Minibinder mutations against a Rhizobium oryzihabitans immunity protein

The target is the Immunity MXAN-0049 protein domain-containing protein of Rhizobium oryzihabitans, or possibly one domain of it.

Target sequence: MIIETQVDAVDEERSEFQKYEVNDPVRPDRAGEYRSFFNLVVDPSKIGDHHIFRLKKHLGSIIVSEEVKRRFEAVGVTGAVFESVNGDMRTVA

Starting binder sequence: GHHHHFHIRFISEEFIESLEKLGAGSPAVRRLVESARRLLKEVEREEKRNGEVSEDLMEKFASVAIELIREFIRDVLGLKPDSAVFLN

Structure prediction before any mutation:
């Protein structure tokens, strides 16, 4: 049985991003994938109970639940930078 | 509710070392640390040489890094990261 670790979680209405175009001069094979995020917001309704997954169409991005983040902090994991993808930090101030 | 999520922006040698130390009792964590450390060195070499890292290498590193983190979550934190099936 194969389990996907990729979730199509990007909230495109609330995120700011750029996608690879069909004629991208470097990576035409990646057309339709996310090239960059200026502001990444995920849609919790698409995530369900996953504690960890990769973003579909941007497989370099690893997303974790708040519970995982809290547990990492509680046991003393260091050296990671956690960036909120909930949409509330980008538009404040 | 509490349906907040976080993107892990940078996975450093310090992070890998932290998981290795806290996950020393897990054979899966120990094995995956070796793979992750090797790929992180490739990422660091490419960054130093070119000033940037290819998307393909970042995806390769992320694929090993997520498996390391999943095993740590399972074996050290006692959470079920999701249903997983191993292909032999």
């Amino acid at each position: 049985m194969i389990i996907e670790t990729q979730v199509d979680a990007v909230d495109e209405e609330r995120s700011e991003f750029q996608k690879y175009e069909v004629n991208d001069p470097v990576r035409p094979d990646r057309a339709g994938e996310y090239r960059s995020f200026f502001n990444l917001v995920v849609d919790p309704s698409k995530i369900g109970d996953h504690h960890i997954f990769r973003l579909k169409k941007h497989l370099g991005s690893i997303i974790v639940s708040e519970e995982v983040k809290r547990r990492f902090e509680a046991v003393g994991v260091t050296g990671a930078v956690f960036e909120s993808v909930n949409g509330d930090m980008r538009t404040v101030a | 509710g509490h349906h907040h999520h976080f993107h892990i922006r940078f996975i450093s040698e310090e992070f890998i070392e932290s998981l290795e130390k806290l996950g020393a009792g897990s054979p899966a964590v120990r094995r995956l640390v070796e793979s992750a450390r090797r790929l992180l060195k490739e990422v660091e070499r490419e960054e130093k040489r070119n000033g940037e890292v290819s998307e393909d290498l970042m995806e390769k590193f992320a694929s090993v890094a997520i498996e390391l983190i999943r095993e740590f979550i399972r074996d050290v934190l006692g959470l079920k990261p999701d249903s997983a099936v191993f292909l032999n």

All structures and binding changes here are computed predictions, unconfirmed by measurement.

The first mutant is Ser63Thr, in the binder's third helix, where serine only grazes target Arg54. The complex is predicted to form as readily as with the parent sequence, meaning the best design so far. Threonine hydrogen bonds to Arg54, apparently for little gain, and the mutation is not kept.

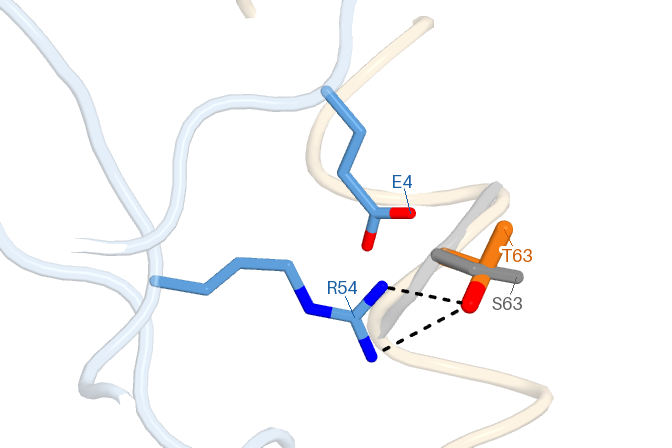
Ser63Thr near target Glu4 and Arg54, with the old side chain gray, the new one orange and target residues blue. Dashes in these pictures mark polar contacts in a single prediction; some don't hold up in repeat predictions, and the text doesn't count them.

Ser12Ala and Asp56Phe are evaluated together. Binder Ser12 hydrogen bonds to the backbone of target Gly79, and Asp56 forms salt bridges with target Arg27 and Arg30. Predicted binding is weaker, and both mutations are dropped. Neither new residue holds a steady contact. Losing the hydroxyl, the negative charge or both could be responsible.

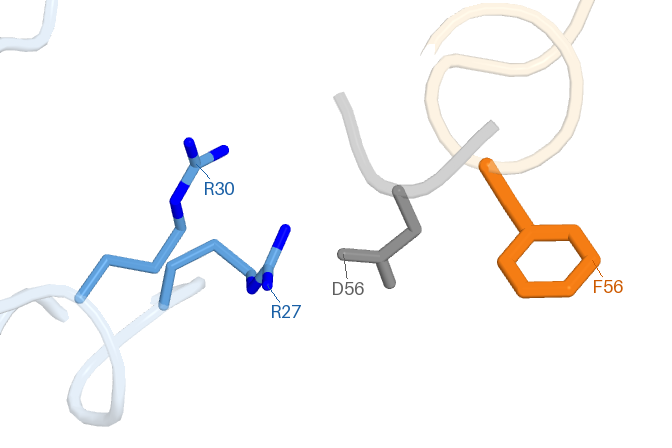
Asp56Phe with target Arg27 and Arg30.

Ala84Gly changes a binder loop residue that lightly touches target Ile3. With glycine, the predicted grip is about the same. It brushes target Asp49 instead, suggesting a peripheral position, and the parent sequence stands.

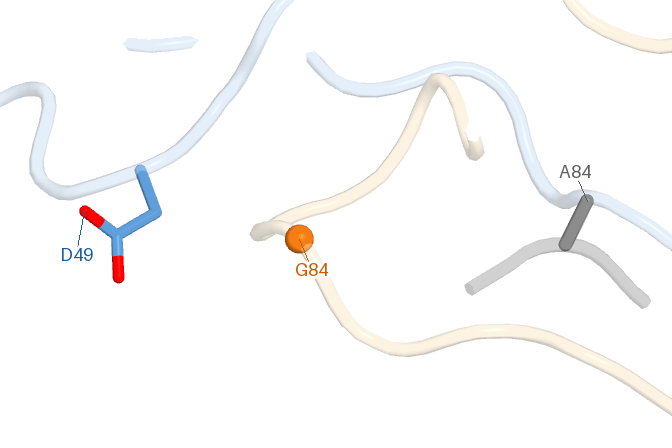
Ala84Gly near target Asp49, with the old binder laid onto the new pose.

Glu14Pro falls in the binder's first helix, where glutamate hydrogen bonds to target Thr78 and lies against Thr78 and Gly79. The complex is expected to form just as readily, so glutamate stays. Proline hardly reaches either residue, and binder Ser12 loses its bond to Gly79 while Ser18 settles against Thr78. The glutamate's contacts seem dispensable.

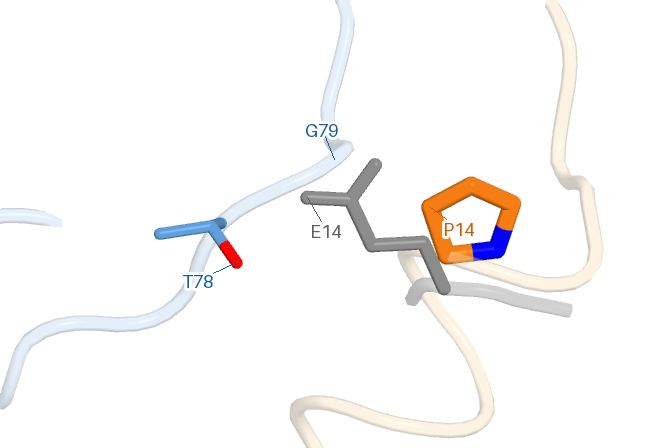
Glu14Pro with target Thr78 and Gly79.

Ser63Lys returns to the serine that grazes target Arg54. This mutant is predicted to bind as strongly as the parent sequence and is set aside. Lysine rests against Arg54, but as with threonine, closer contact here appears to count for little.

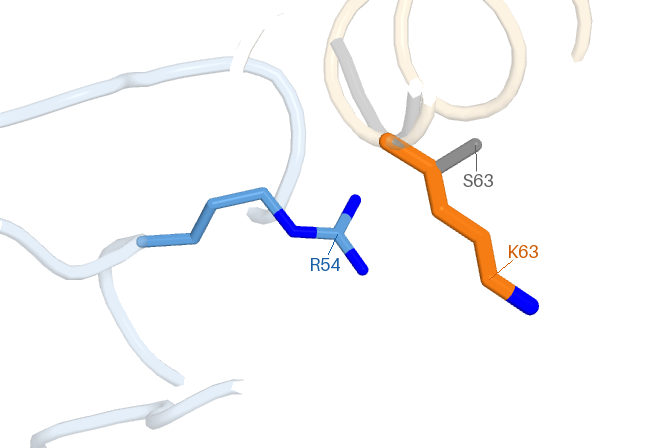
Ser63Lys with target Arg54.

Glu14Asp shortens the binder side chain that touches target Thr78 and Gly79. With aspartate, the predicted grip improves, and this mutant becomes the parent sequence. Asp14 itself scarcely touches the target, but its neighbors gain hydrogen bonds: Ser12 backbone to Gly79 backbone, Phe15 backbone to Thr78 backbone, and Ser18 to Thr78. Aspartate often stabilizes the start of a helix and may seat this one better. Shortening alone is an unlikely explanation, since proline brings no gain.

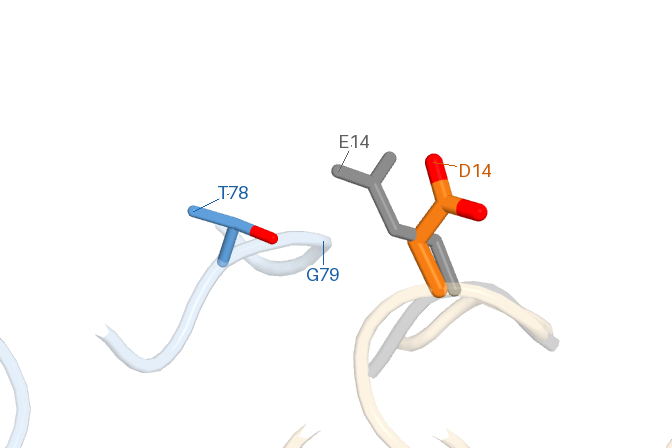
Glu14Asp with target Thr78 and Gly79.

Phe72Tyr adds a hydroxyl to a ring in the binder's third helix that meets target Phe72 and Val77. The complex is predicted to form about as readily. Tyrosine loses Val77 but retains the contact with target Phe72, which may suffice. The parent sequence is unchanged.

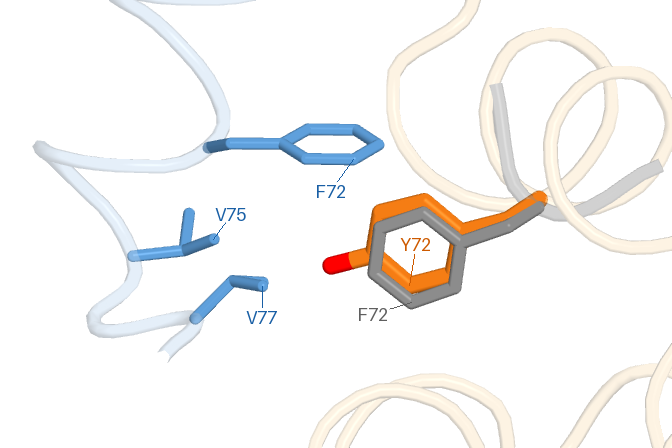
Binder Phe72Tyr with target Phe72, Val75 and Val77.

Gly1Gln alters the binder's first residue, which has no stable target contact. Computed binding matches the parent sequence, and the mutation is not adopted. Glutamine also stays clear of the target, as might be expected of a loose terminus.

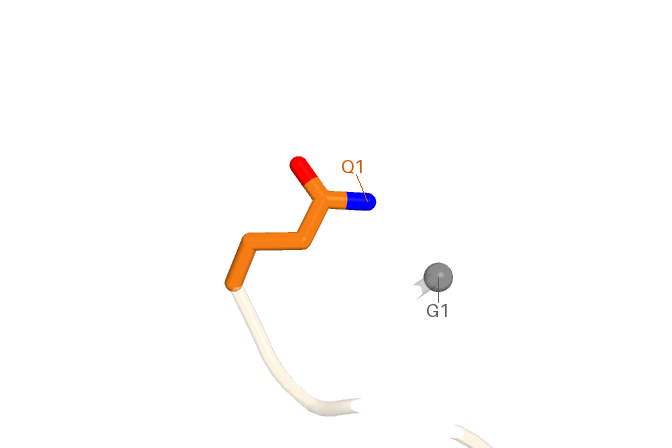
Gly1Gln, with the old binder laid onto the new pose and no target residue close enough to draw.

The next mutant combines His3Leu and Ser18Arg. Binder His3 lies against target Pro44, while Ser18 touches target Val77 and hydrogen bonds to Thr78. The predicted grip is about the same, and neither is kept. Leucine skims target Pro44 and Asn86. Arginine preserves the Val77 contact and a bond to Thr78, so it may stand in for serine.

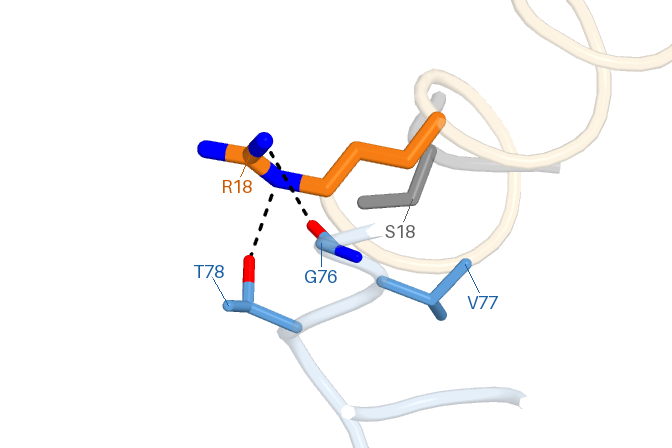
Ser18Arg with target Gly76, Val77 and Thr78.

Arg9Leu is paired with Ile66His. On the binder's strand, Arg9 makes a backbone bond to target Val81 and a salt bridge to Glu83. In the third helix, Ile66 sits against target Ile52, Phe53, Arg54 and Ile62. The complex is expected to form as readily, and the parent sequence stays. Leu9 bonds to the backbone of target Ile62 and touches Ala80 and Phe82, while binder His5 takes over His4's bond to target Glu66, suggesting that the strand slips by a residue. His66 trades target Ile62 for Glu4 and Thr5. Gains and losses may cancel.

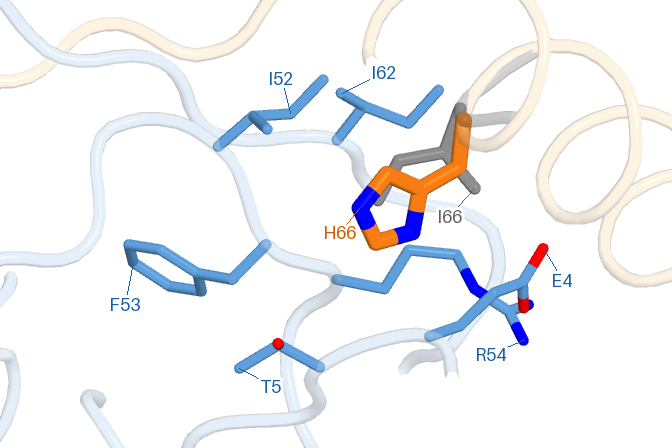
Ile66His with target Glu4, Thr5, Ile52, Phe53, Arg54 and Ile62.

Phe15Thr removes a ring in the binder's first helix that contacts target Phe72, Val77, Gly79 and Ala80. Predicted binding is as strong as before, and the mutation is left out. Threonine keeps the backbone bond to target Thr78 and hydrogen bonds to the backbone of Thr78, Gly79 and Ala80, perhaps offsetting the lost hydrophobic packing.

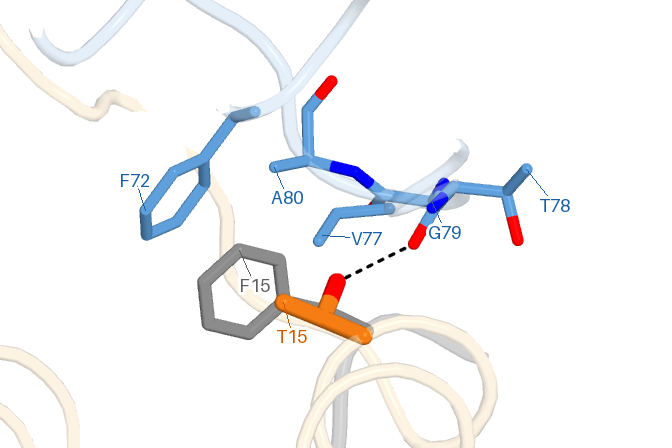
Phe15Thr with target Phe72, Val77, Thr78, Gly79 and Ala80.

Ser12Asp comes with Ala62Gly. Binder Ser12 bonds to target Gly79 through both backbone and side chain, and Ala62 fits against target Gly60 and Ile62. With these mutations, the predicted grip is far worse, and both are discarded. Asp12 only brushes Gly79, Gly62 makes glancing contacts, and the binder's Phe15 bond to Thr78 and Asp56 bridge to Arg27 disappear. Aspartate cannot donate serine's hydrogen bond, and glycine removes packing and can loosen a helix. Either could be the cause.

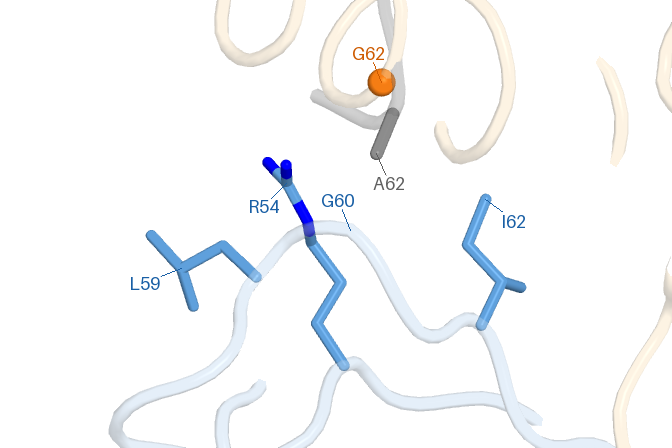
Ala62Gly with target Arg54, Leu59, Gly60 and Ile62.

Asp82Tyr changes a binder loop residue resting on target His50. The complex is predicted to form as readily, so aspartate remains. Tyrosine skims target Ile3, Thr5, His50 and His51, apparently finding no pocket for its ring.

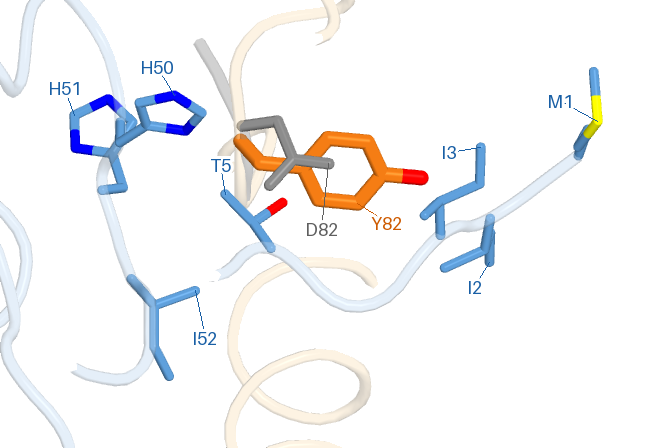
Asp82Tyr with target Met1, Ile2, Ile3, Thr5, His50, His51 and Ile52.

Leu19Tyr replaces a leucine in the binder's first helix that touches target Val77. This mutant is predicted to bind far more weakly and is dropped. Tyrosine has no lasting target contact, and binder Ile73 loses target Phe72. The larger, more polar side chain probably fits poorly and disturbs how the helices meet this hydrophobic patch.

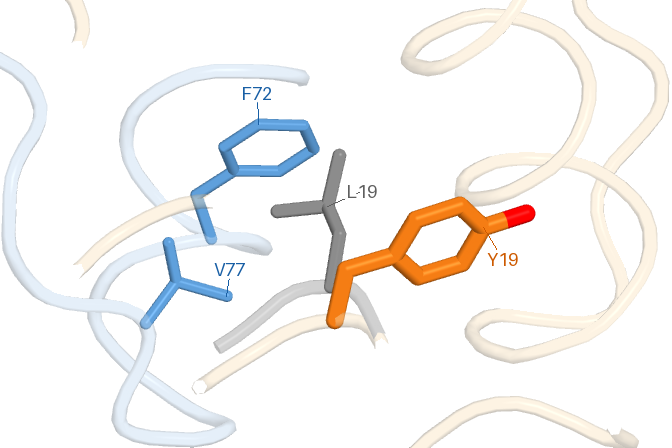
Leu19Tyr with target Phe72 and Val77.

Arg70Lys swaps a residue of the binder's third helix that leans on target Ile52. With lysine, the modelled grip is about the same, and arginine stays. The Ile52 contact persists, probably because both side chains have a long aliphatic stem.

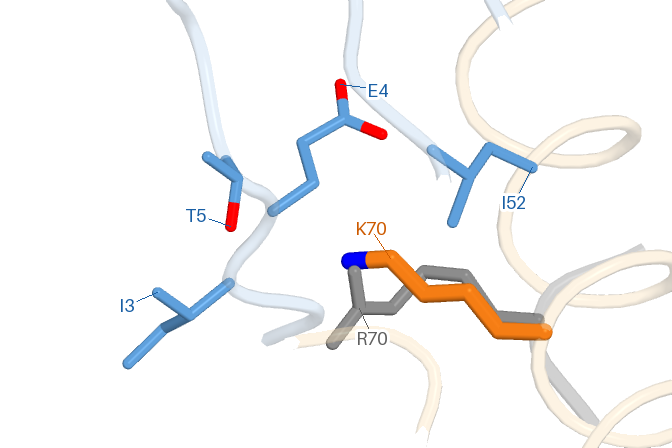
Arg70Lys with target Ile3, Glu4, Thr5 and Ile52.

His7Arg is combined with Ile66Tyr. Binder His7 touches target Ser61 and Ile63 and pairs with the Glu83 backbone, while Ile66 contacts target Ile52, Phe53, Arg54 and Ile62. The complex is predicted to form more readily, and both mutations enter the parent sequence. Arg7 keeps the old contacts and adds a salt bridge to Glu83, a hydrogen bond to Ser61 and contact with Leu40. Tyr66 also keeps its predecessor's partners, reaches target Glu4 and bonds to the Thr5 backbone. Binder Arg70 gains a bond to the target's Ile3 backbone. Both mutations plausibly help by adding polar contacts without sacrificing packing, but neither is tested alone.

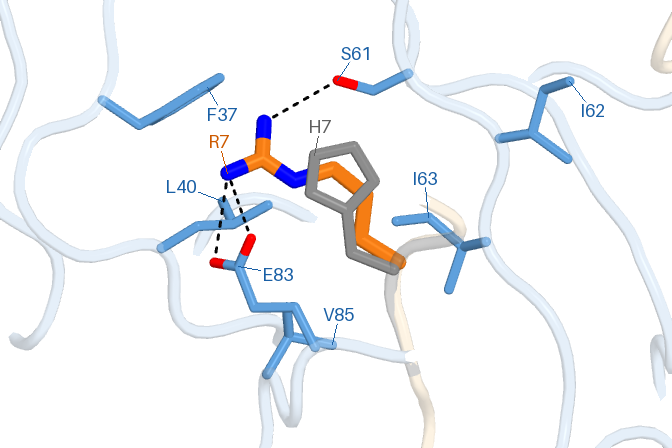
His7Arg with target Phe37, Leu40, Ser61, Ile62, Ile63, Glu83 and Val85.

Val85Pro alters a binder loop residue in faint contact with target Ile2 through Thr5. Predicted binding equals that of the parent sequence, which is retained. Proline makes no steady contact, suggesting that valine contributes little.

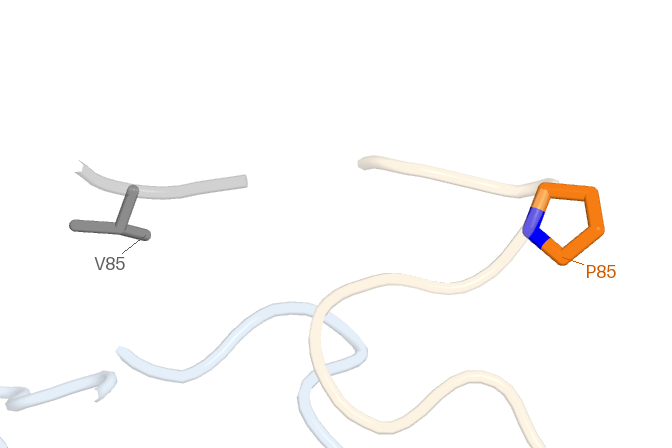
Val85Pro, with the old binder laid onto the new pose and no target residue close enough to draw.

Ser18Ala is tested with Phe86Trp. Binder Ser18 touches target Val77 and hydrogen bonds to Thr78, whereas Phe86 just reaches target Ile2. The predicted grip is about the same, and neither is carried forward. Alanine keeps only the Val77 contact, and tryptophan has no regular partner. The serine's hydrogen bonds appear expendable.

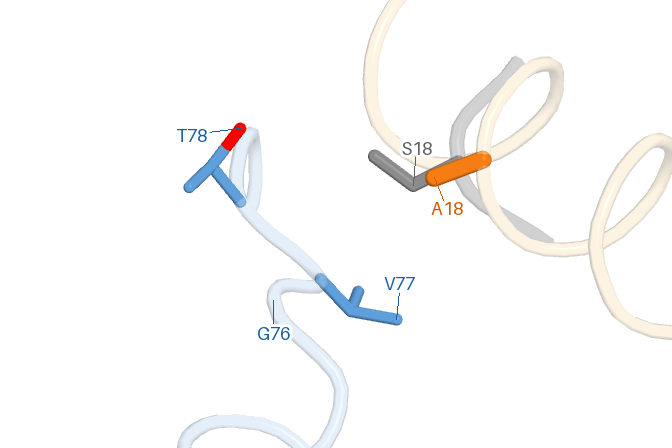
Ser18Ala with target Gly76, Val77 and Thr78.

Phe10Lys changes the residue just after the binder's strand, which lies against target Val81. The complex is expected to form as readily, leaving the parent sequence in place. Lysine touches Val81 too, so a ring seems unnecessary.

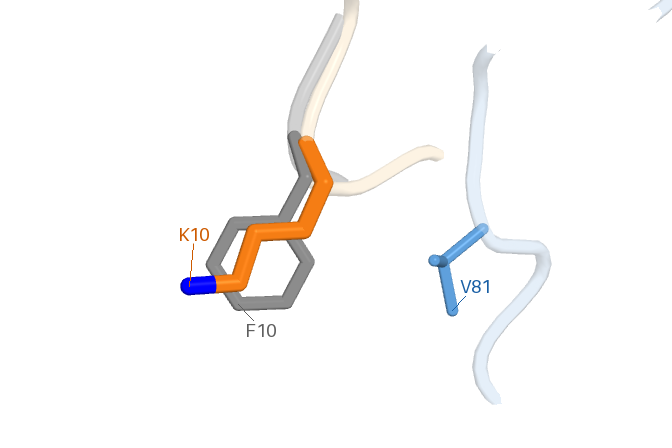
Phe10Lys with target Val81.

The best design carries His7Arg, Glu14Asp and Ile66Tyr and is predicted to bind better than the start, with a confidently modelled interface.

Final binder sequence: GHHHHFRIRFISEDFIESLEKLGAGSPAVRRLVESARRLLKEVEREEKRNGEVSEDLMEKFASVAYELIREFIRDVLGLKPDSAVFLN

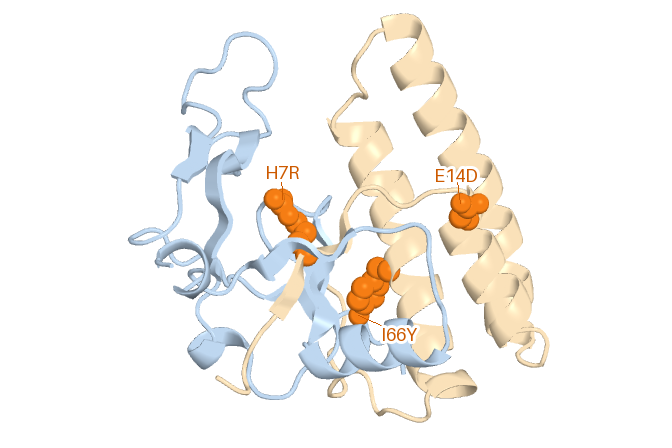
The final complex, with the target pale blue, the binder pale orange and side chains that differ from the start as orange spheres.

The predictions favor a binder whose residues 4 to 9 pair by backbone hydrogen bonds with the target's Ile62 to Glu66 and Val81 to Val85 segments, with hydrophobic Phe6 and Ile8 against target Phe82. They favor Arg7, a long positive side chain reaching target Glu83, together with Tyr66, a ring that covers target Ile52 to Arg54 and bonds to the Thr5 backbone. Aspartate at binder position 14 is preferred, apparently for helping its neighbors bond to target Thr78 and Gly79. Nonpolar binder residues 19, 69, 72 and 73 cover the patch formed by target Ile52, Phe72 and Val77.

The clearest thing to avoid is tyrosine in place of binder Leu19. The predictions also favor keeping the hydroxyl of Ser12, the acidic Asp56 opposite the target's arginines and the small, snug Ala62, though that evidence comes only from double mutants. The substitutions tried at binder positions 1, 10, 15, 63, 70, 82, 84 and 85 make little predicted difference, even when they add a contact.